The target was a B box-type domain-containing protein.

Target sequence: MIKEEKRTQQISVYHRHCDVCDKEIPKGMLCSRAVCEICGIDLCESCIGFEVNTSGDYREVYCKSCWDIGEQYRPAIHLLESSIDKLYEKWHKECKENNEDEKS

Starting nanobody, numbered sequentially like the target: DVQLVESGGGVVQPGGSLRLSCVASGYPLSIFTNGWYRQAPGKEREKVAHIGIIGNTQYADSAKGRFTISRDESKNTVYLQMNSLRPEDTAAYYCRASRIGGEYDYWGQGTLVTVSS

Predicted structure:
Amino acid sequence: MIKEEKRTQQISVYHRHCDVCDKEIPKGMLCSRAVCEICGIDLCESCIGFEVNTSGDYREVYCKSCWDIGEQYRPAIHLLESSIDKLYEKWHKECKENNEDEKS
Amino acid sequence: DVQLVESGGGVVQPGGSLRLSCVASGYPLSIFTNGWYRQAPGKEREKVAHIGIIGNTQYADSAKGRFTISRDESKNTVYLQMNSLRPEDTAAYYCRASRIGGEYDYWGQGTLVTVSS
């Protein structure tokens, strides 16, 4: 979450806090924001439940609660994704075999 | 292998509209979660919108009500319709095709959007 701090002369300074432990999330040249992909809460580095290894300059993170709930779903999702791949491969293989027969 | 090519970026005035396109080759986009991300200079890349395999959409708060993600399977293309553009929308916009856990994770090279008066 974002918290507002008022200073002398009423200048607003905004600080980001971890929504799990309420500690201030540091700002710096190498600091990156971590936001749970599912529930949208702000996370400090110690409260990240899981971080996906991505190939882009993007942090895909999950809070512990959302990741733990997902434990009962992810194996089934993975199995379904694998089944989709197998059907796609069978479809394309059959089309290529048919095209080869028709070109003879 | 999936290859993603973005187009449709350009320079517009505040309040203007742009439609970004991301054309895929190699695999149907419909078997991935597809997303649009943006990165302004000196800032971290952020999610703008995504569309899941079943067509479910999600938007960042900054994009809600102004941007629409959609997919056209016949053209193997995902779109981002951007309306009511603001200077803070200025960024390179990247298309992504991914699956849970990072097994497949593909990115385009980006298309530049500049919103200035």
């Amino acid at each position: 979450m974002i918290k507002e701090e008022k200073r002398t002369q009423q200048i607003s300074v905004y600080h980001r806090h971890c929504d799990v432990c309420d500690k201030e999330i540091p700002k710096g040249m190498l600091c990156s924001r971590a936001v749970c992909e599912i529930c949208g809460i702000d996370l400090c580095e110690s409260c990240i439940g899981f971080e996906v290894n991505t190939s882009g300059d993007y942090r895909e993170v999950y809070c512990k609660s959302c990741w733990d709930i997902g434990e009962q779903y992810r194996p089934a999702i993975h199995l379904l994704e694998s089944s989709i791949d197998k059907l796609y491969e069978k479809w394309h293989k059959e089309c290529k075999e048919n095209n080869e027969d028709e070109k003879s | 292998d999936v290859q993603l090519v973005e187009s449709g970026g350009g320079v517009v005035q505040p309040g203007g509209s742009l439609r970004l396109s991301c054309v895929a080759s190699g695999y149907p986009l419909s078997i991935f979660t597809n997303g649009w991300y943006r990165q302004a200079p000196g800032k971290e890349r952020e999610k703008v919108a995504h569309i899941g395999i079943i067509g479910n959409t999600q938007y960042a708060d900054s994009a809600k009500g102004r941007f629409t993600i959609s997919r056209d399977e016949s053209k193997n293309t995902v779109y981002l319709q951007m309306n009511s553009l603001r200077p803070e929308d200025t960024a390179a916009y990247y298309c992504r095709a991914s699956r849970i856990g990072g097994e497949y994770d593909y990115w385009g090279q980006g298309t530049l959007v500049t919103v200035s008066s």

All structures and effects on binding were computed, and none was tested experimentally.

The first step, Ile100Gln + Asp105Ser in the binder's CDR3, ranked worse than the parent sequence, meaning the best design so far. Ile100 had rested against target Ile77, and Asp105 had hydrogen-bonded with the target's Ser55 backbone. The variant could not be placed reliably, so neither substitution could be singled out. Both were dropped, since only improvements were carried forward.

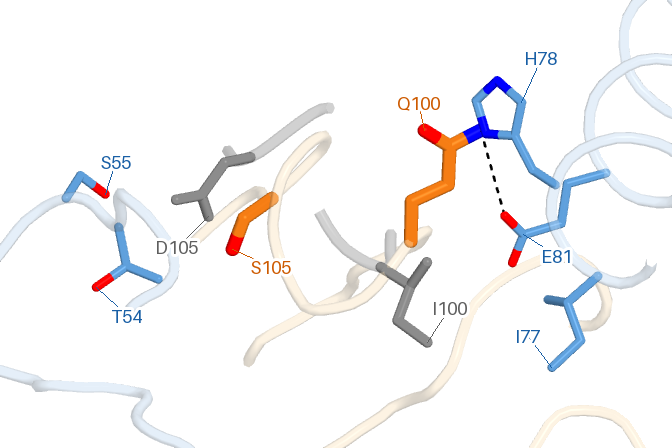
Ile100Gln + Asp105Ser near target Ser55 and Ile77, with old side chains gray, new ones orange and target residues blue. These views use one predicted model apiece and draw its polar contacts as dashes; a bond that most other predictions lack is treated as absent in the text.

Arg96Ser + Gly102Val, also in CDR3, ranked far worse. Arg96 had formed a salt bridge with target Glu60, while Gly102 had grazed target Val52. No dependable binding geometry emerged, but serine could not have supplied the missing positive charge.

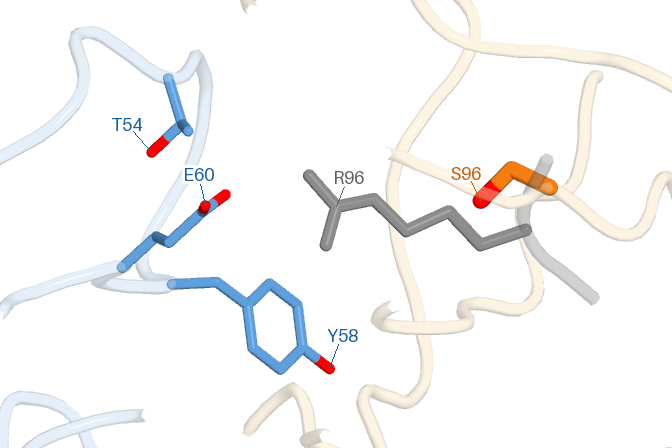
Arg96Ser with target Thr54, Tyr58 and Glu60.

Tyr27Phe + Gln58Asn, in CDR1 and CDR2, left the ranking about level and was not kept. Binder position 27 stopped packing on target Tyr88, and position 58 made no lasting contact either way. Binder Ile100 picked up target Arg74, perhaps offsetting the loss.

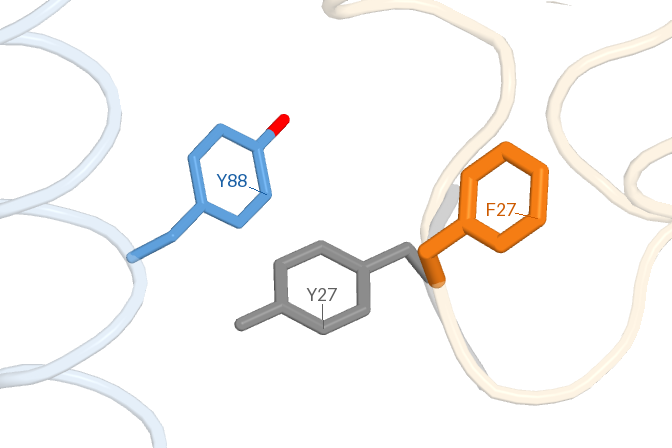
Tyr27Phe beside target Tyr88.

With Ile31Leu + Ile100Pro, the design ranked far worse. The two isoleucines, in CDR1 and CDR3, had covered Ile84 and Ile77 on a target helix. The variant's placement was uncertain, though proline, which restricts the backbone and lacks an amide hydrogen, may have distorted CDR3.

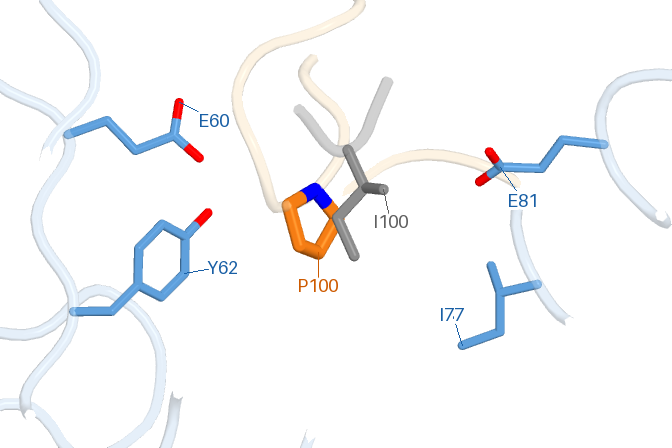
Ile100Pro with target Tyr62, Ile77 and Glu81.

Ile100Leu + Gly101Leu ranked better and became the parent sequence. Leu100 kept target Ile77, added packing on Arg74 and hydrogen-bonded through its backbone to Glu81. Where glycine had only brushed target Val52, Leu101 lay against Val52, Tyr62 and Trp67. Binder Ile31 also reached target Tyr88, and binder Tyr104 engaged target Asp85. Covering more hydrophobic surface plausibly helped, although the leucines were not tested separately.

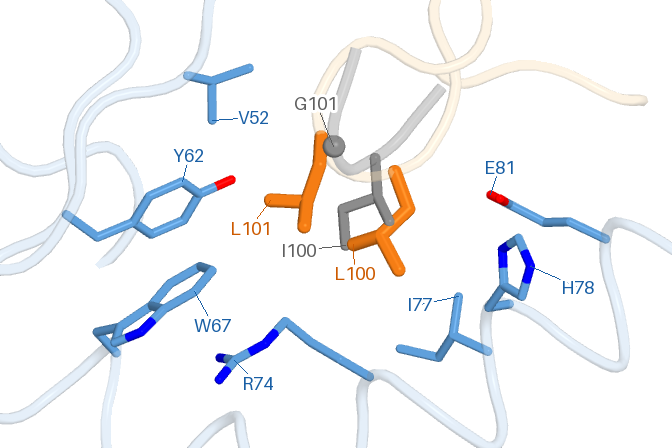
Ile100Leu + Gly101Leu among target Val52, Tyr62, Trp67, Arg74 and Ile77.

The next step, Ile31Phe + Gln58His, ranked better and was carried forward. Phe31 touched the same target residues as isoleucine, Ile84 and Tyr88, perhaps covering them more fully. His58 gave up glutamine's hydrogen bond to the target's Ile38 backbone. Binder Tyr27 now hydrogen-bonded to target Asp85 as Tyr104 let go, and binder Glu103 bonded to target His78. The credit belonged to the pair.

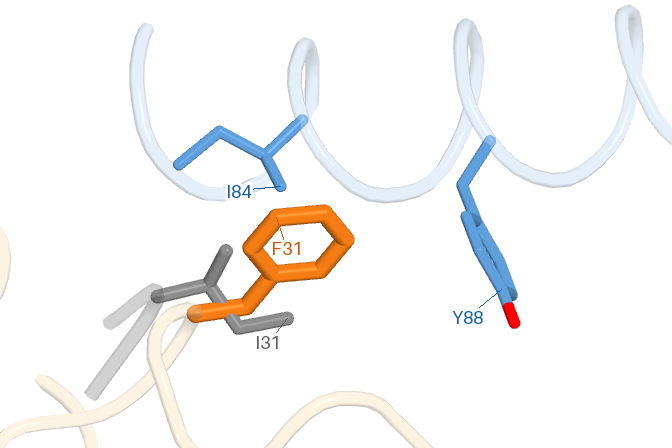
Ile31Phe with target Ile84 and Tyr88.

Tyr27Trp + Arg99Asn ranked far worse, and the model found no convincing arrangement. Tyr27 had contacted target Asp85 and Tyr88, while Arg99 in CDR3 had lain along target Glu81 and formed a salt bridge with Asp85. Losing both the hydroxyl and the positive charge probably left that acidic patch poorly matched.

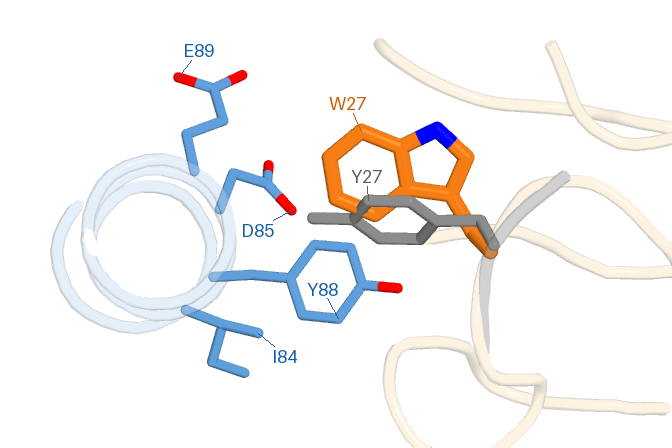
Tyr27Trp, with the variant laid onto the earlier design's pose, near target Asp85 and Tyr88.

Phe31His + Leu100Pro likewise ranked far worse. The more polar His31 held target Tyr88 but lost Ile84. Leu100 had spanned target Arg74, Ile77 and His78 and bonded to Glu81, whereas proline merely skimmed Glu81. Both substitutions thus loosened the modeled grip on the helix.

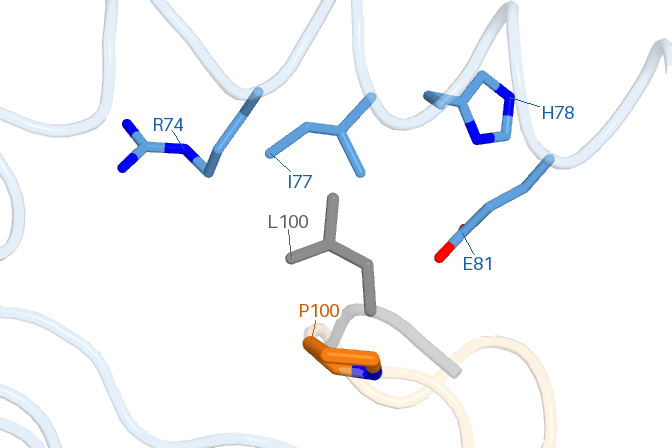
Leu100Pro with target Arg74, Ile77, His78 and Glu81.

For Leu100Ser + Glu103Val, the ranking was worse. Ser100 hydrogen-bonded to target Glu81 but gave up leucine's packing. Val103 removed a close approach of like charges with Glu81, along with the bond to target His78. Binder Tyr104 regained target Asp85, yet these gains apparently did not cover the losses.

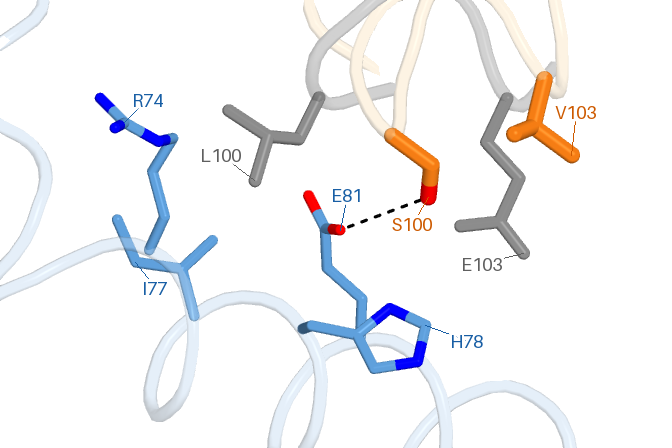
Leu100Ser + Glu103Val with target Arg74, Ile77, His78 and Glu81.

Ile53Tyr + Arg99Ile ranked far worse, with no trustworthy model of the complex. Ile53 in CDR2 had only just reached target Ile84. Isoleucine at 99 could not replace arginine's salt bridge to target Asp85, although the bulky tyrosine may also have contributed.

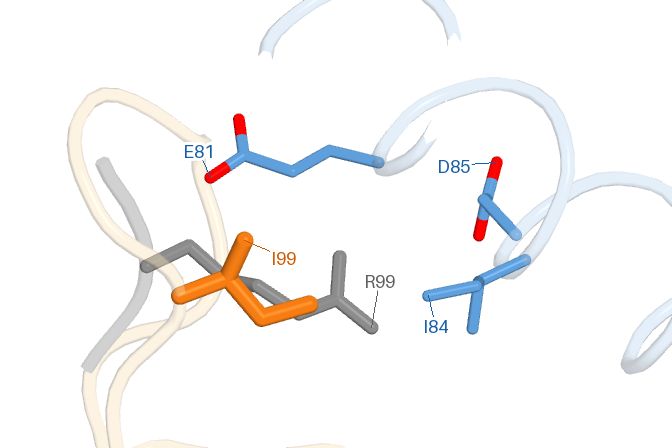
Arg99Ile with target Glu81, Ile84 and Asp85.

A far worse ranking followed Phe31Ile + Asp105Leu. The restored Ile31 touched target Tyr88 but not Ile84, and Leu105 traded hydrogen bonds with target Ser55 for packing on Thr54. Binder Tyr27 lost its bond to target Asp85. In the framework, Glu44 left target Arg33 and Glu46 formed a salt bridge with it, apparently too little compensation.

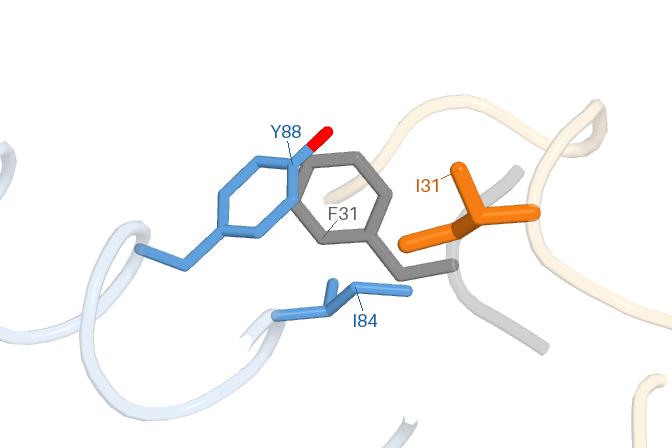
Phe31Ile with target Ile84 and Tyr88.

Tyr27His + Arg99Lys ranked worse. Lys99 preserved both the packing on target Glu81 and the salt bridge with Asp85. His27 stayed on target Tyr88 but no longer bonded to Asp85. That bond was the visible loss, though lysine may also have been an imperfect stand-in for arginine.

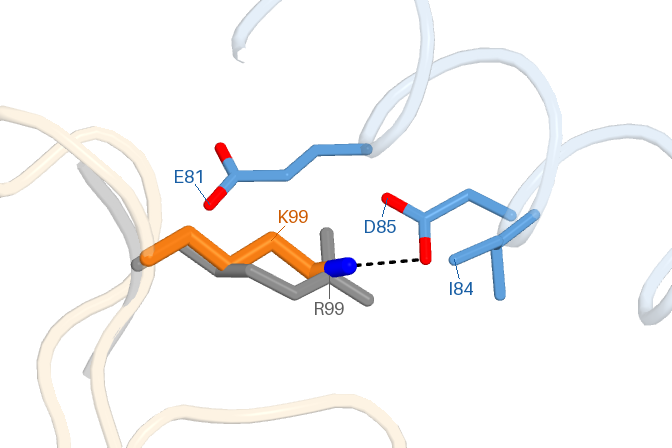
Arg99Lys with target Glu81, Ile84 and Asp85.

After Pro28Ala + Gly102Pro, the design ranked far worse. Ala28 in CDR1 lost proline's contact with target Tyr88, and Pro102 lost glycine's light touch on target Val52. Binder Leu101 moved from target Trp67 toward His78 and Glu81, while binder Glu103 released His78, suggesting that CDR3 had been reshaped.

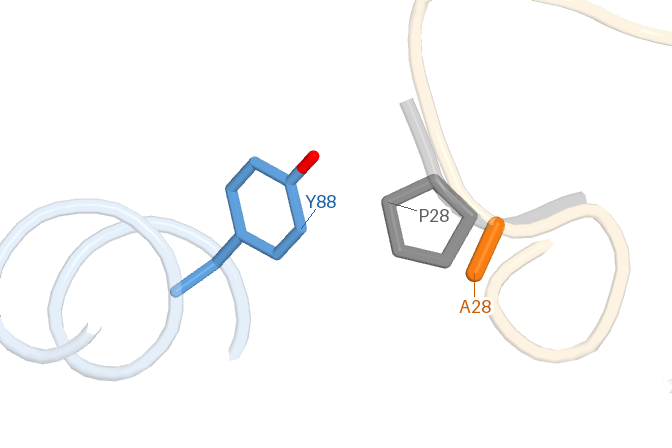
Pro28Ala beside target Tyr88.

Gly102Lys + Glu103Pro ranked worse. Lys102 packed on target Val52, but Pro103 lost the bond to target His78. Binder Leu101 came off target Trp67, and framework Lys47 off target Tyr58. The new packing seemed to come at the expense of established contacts.

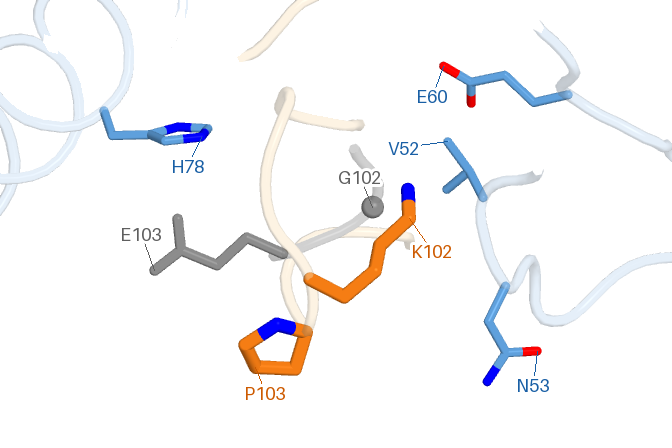
Gly102Lys + Glu103Pro with target Val52, Asn53, Glu60 and His78.

Ile54Thr + Gly102Ala ranked better, giving a new parent sequence. Binder position 54, in CDR2, had no persistent target contact before or after. Ala102 settled against the target's own Thr54, and binder Asp105 added packing and further hydrogen bonding with target Ser55. A methyl group may have fitted this loop without crowding it, though an indirect effect from CDR2 remained possible.

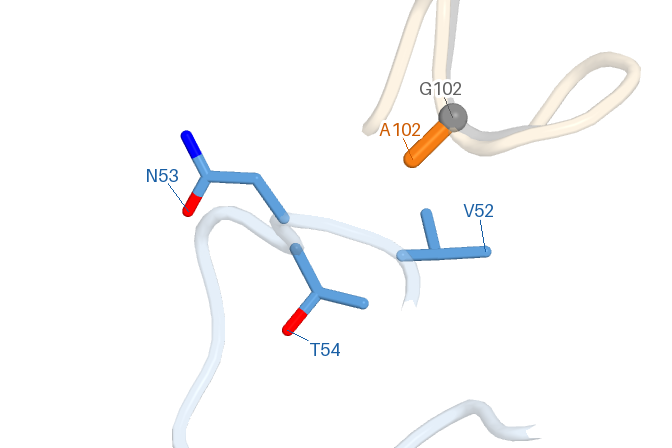
Gly102Ala with target Val52, Asn53 and Thr54.

Tyr27Asp + Arg99Leu ranked far worse and yielded no reliable placement. It removed the tyrosine and arginine that had engaged target Glu81, Asp85 and Tyr88. It also introduced a negative charge where the binder had faced Asp85, probably adding repulsion.

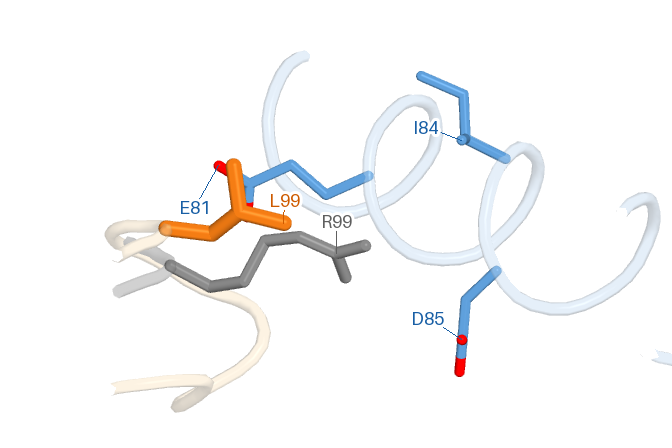
Arg99Leu with target Glu81, Ile84 and Asp85.

With Ala102Leu + Asp105Asn, the ranking was far worse. Leu102 touched target Val52 instead of Thr54. Asn105 lost all of aspartate's contacts with target Ser55 and bonded to the target's Thr54 backbone, as did binder Trp107. The binder appeared to have slipped along this loop, through added bulk, lost charge or both.

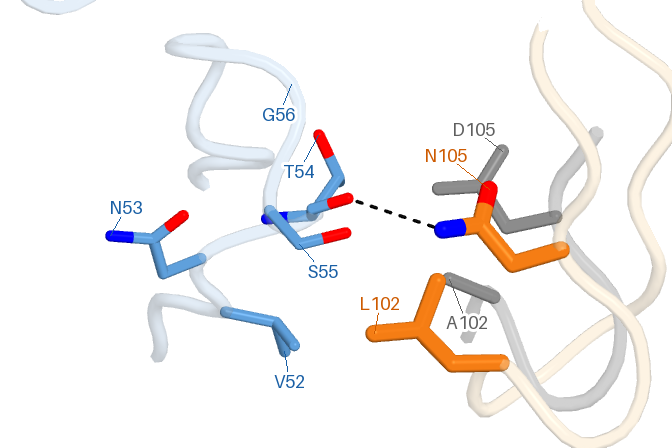
Ala102Leu + Asp105Asn beside the target loop from Val52 to Gly56.

Tyr27Val + Asp105Ser also ranked far worse. Val27 lost the bond to target Asp85 and scarcely reached Tyr88, while Ser105 kept only a faint contact with target Ser55. The smaller side chains seemed unable to hold either site.

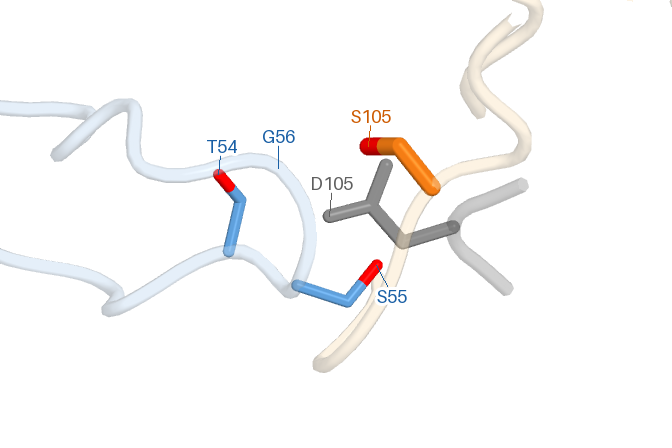
Asp105Ser with target Thr54, Ser55 and Gly56.

Arg99Ala + Leu101Phe ranked far worse. Ala99 lost the salt bridge to target Asp85 and hardly met Glu81. Phe101 left target Tyr62 and Trp67, kept Arg74, and shifted onto Ile77, His78 and Glu81. Binder Gly26 and Tyr104 gained hydrogen bonds, but Glu103 and Asp105 lost some, suggesting a less favorable seating of CDR3.

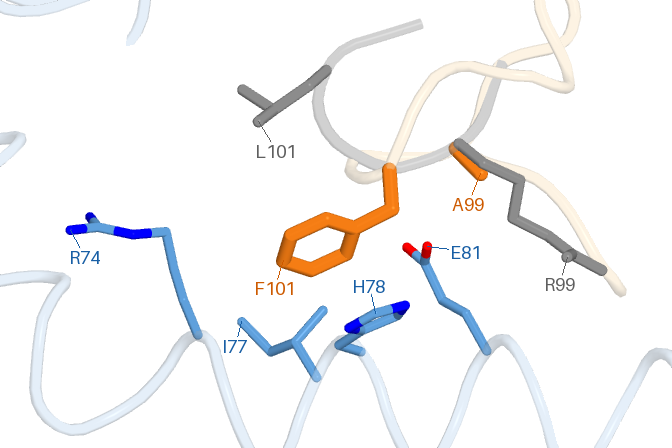
Arg99Ala + Leu101Phe, with the old binder laid onto the new pose, near target Arg74, Ile77, His78 and Glu81.

The best design overall carried Ile31Phe + Ile54Thr + Gln58His + Ile100Leu + Gly101Leu + Gly102Ala. It ranked far better than the start, and its interface was predicted with confidence.

Final sequence: DVQLVESGGGVVQPGGSLRLSCVASGYPLSFFTNGWYRQAPGKEREKVAHIGITGNTHYADSAKGRFTISRDESKNTVYLQMNSLRPEDTAAYYCRASRLLAEYDYWGQGTLVTVSS

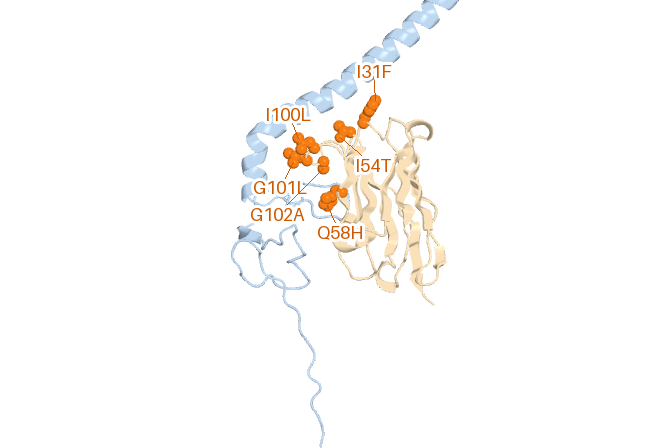
The final complex, with the target pale blue, the binder pale orange and side chains that differ from the start as orange spheres.

Against this target, the predictions favored a CDR3 that combined hydrophobic packing with well-placed charges. Leucines at binder positions 100 and 101 covered target Tyr62, Trp67, Arg74 and Ile77, and a small alanine at 102 fitted against target Thr54. Binder Arg96 and Arg99 paired with target Glu60 and Asp85, Asp105 held target Ser55, and Glu103 bonded to target His78 despite lying near Glu81.

In CDR1, the favored side chains were rings: Tyr27, Pro28 and Phe31 gathered around target Tyr88, with the tyrosine also bonding to Asp85 and the phenylalanine covering Ile84. The framework contributed too, with Tyr37, Gln39, Arg45, Lys47 and Trp107 meeting the target's Gly56 to Tyr58 loop, and Lys47 pairing with target Glu37.

The predictions argued against neutral residues at binder positions 96 and 99, proline at 100, 102 or 103, polar residues at 100, anything larger than alanine at 102, small residues at 27 and replacing Asp105. Because substitutions always came in pairs, these preferences remained inferences about each position.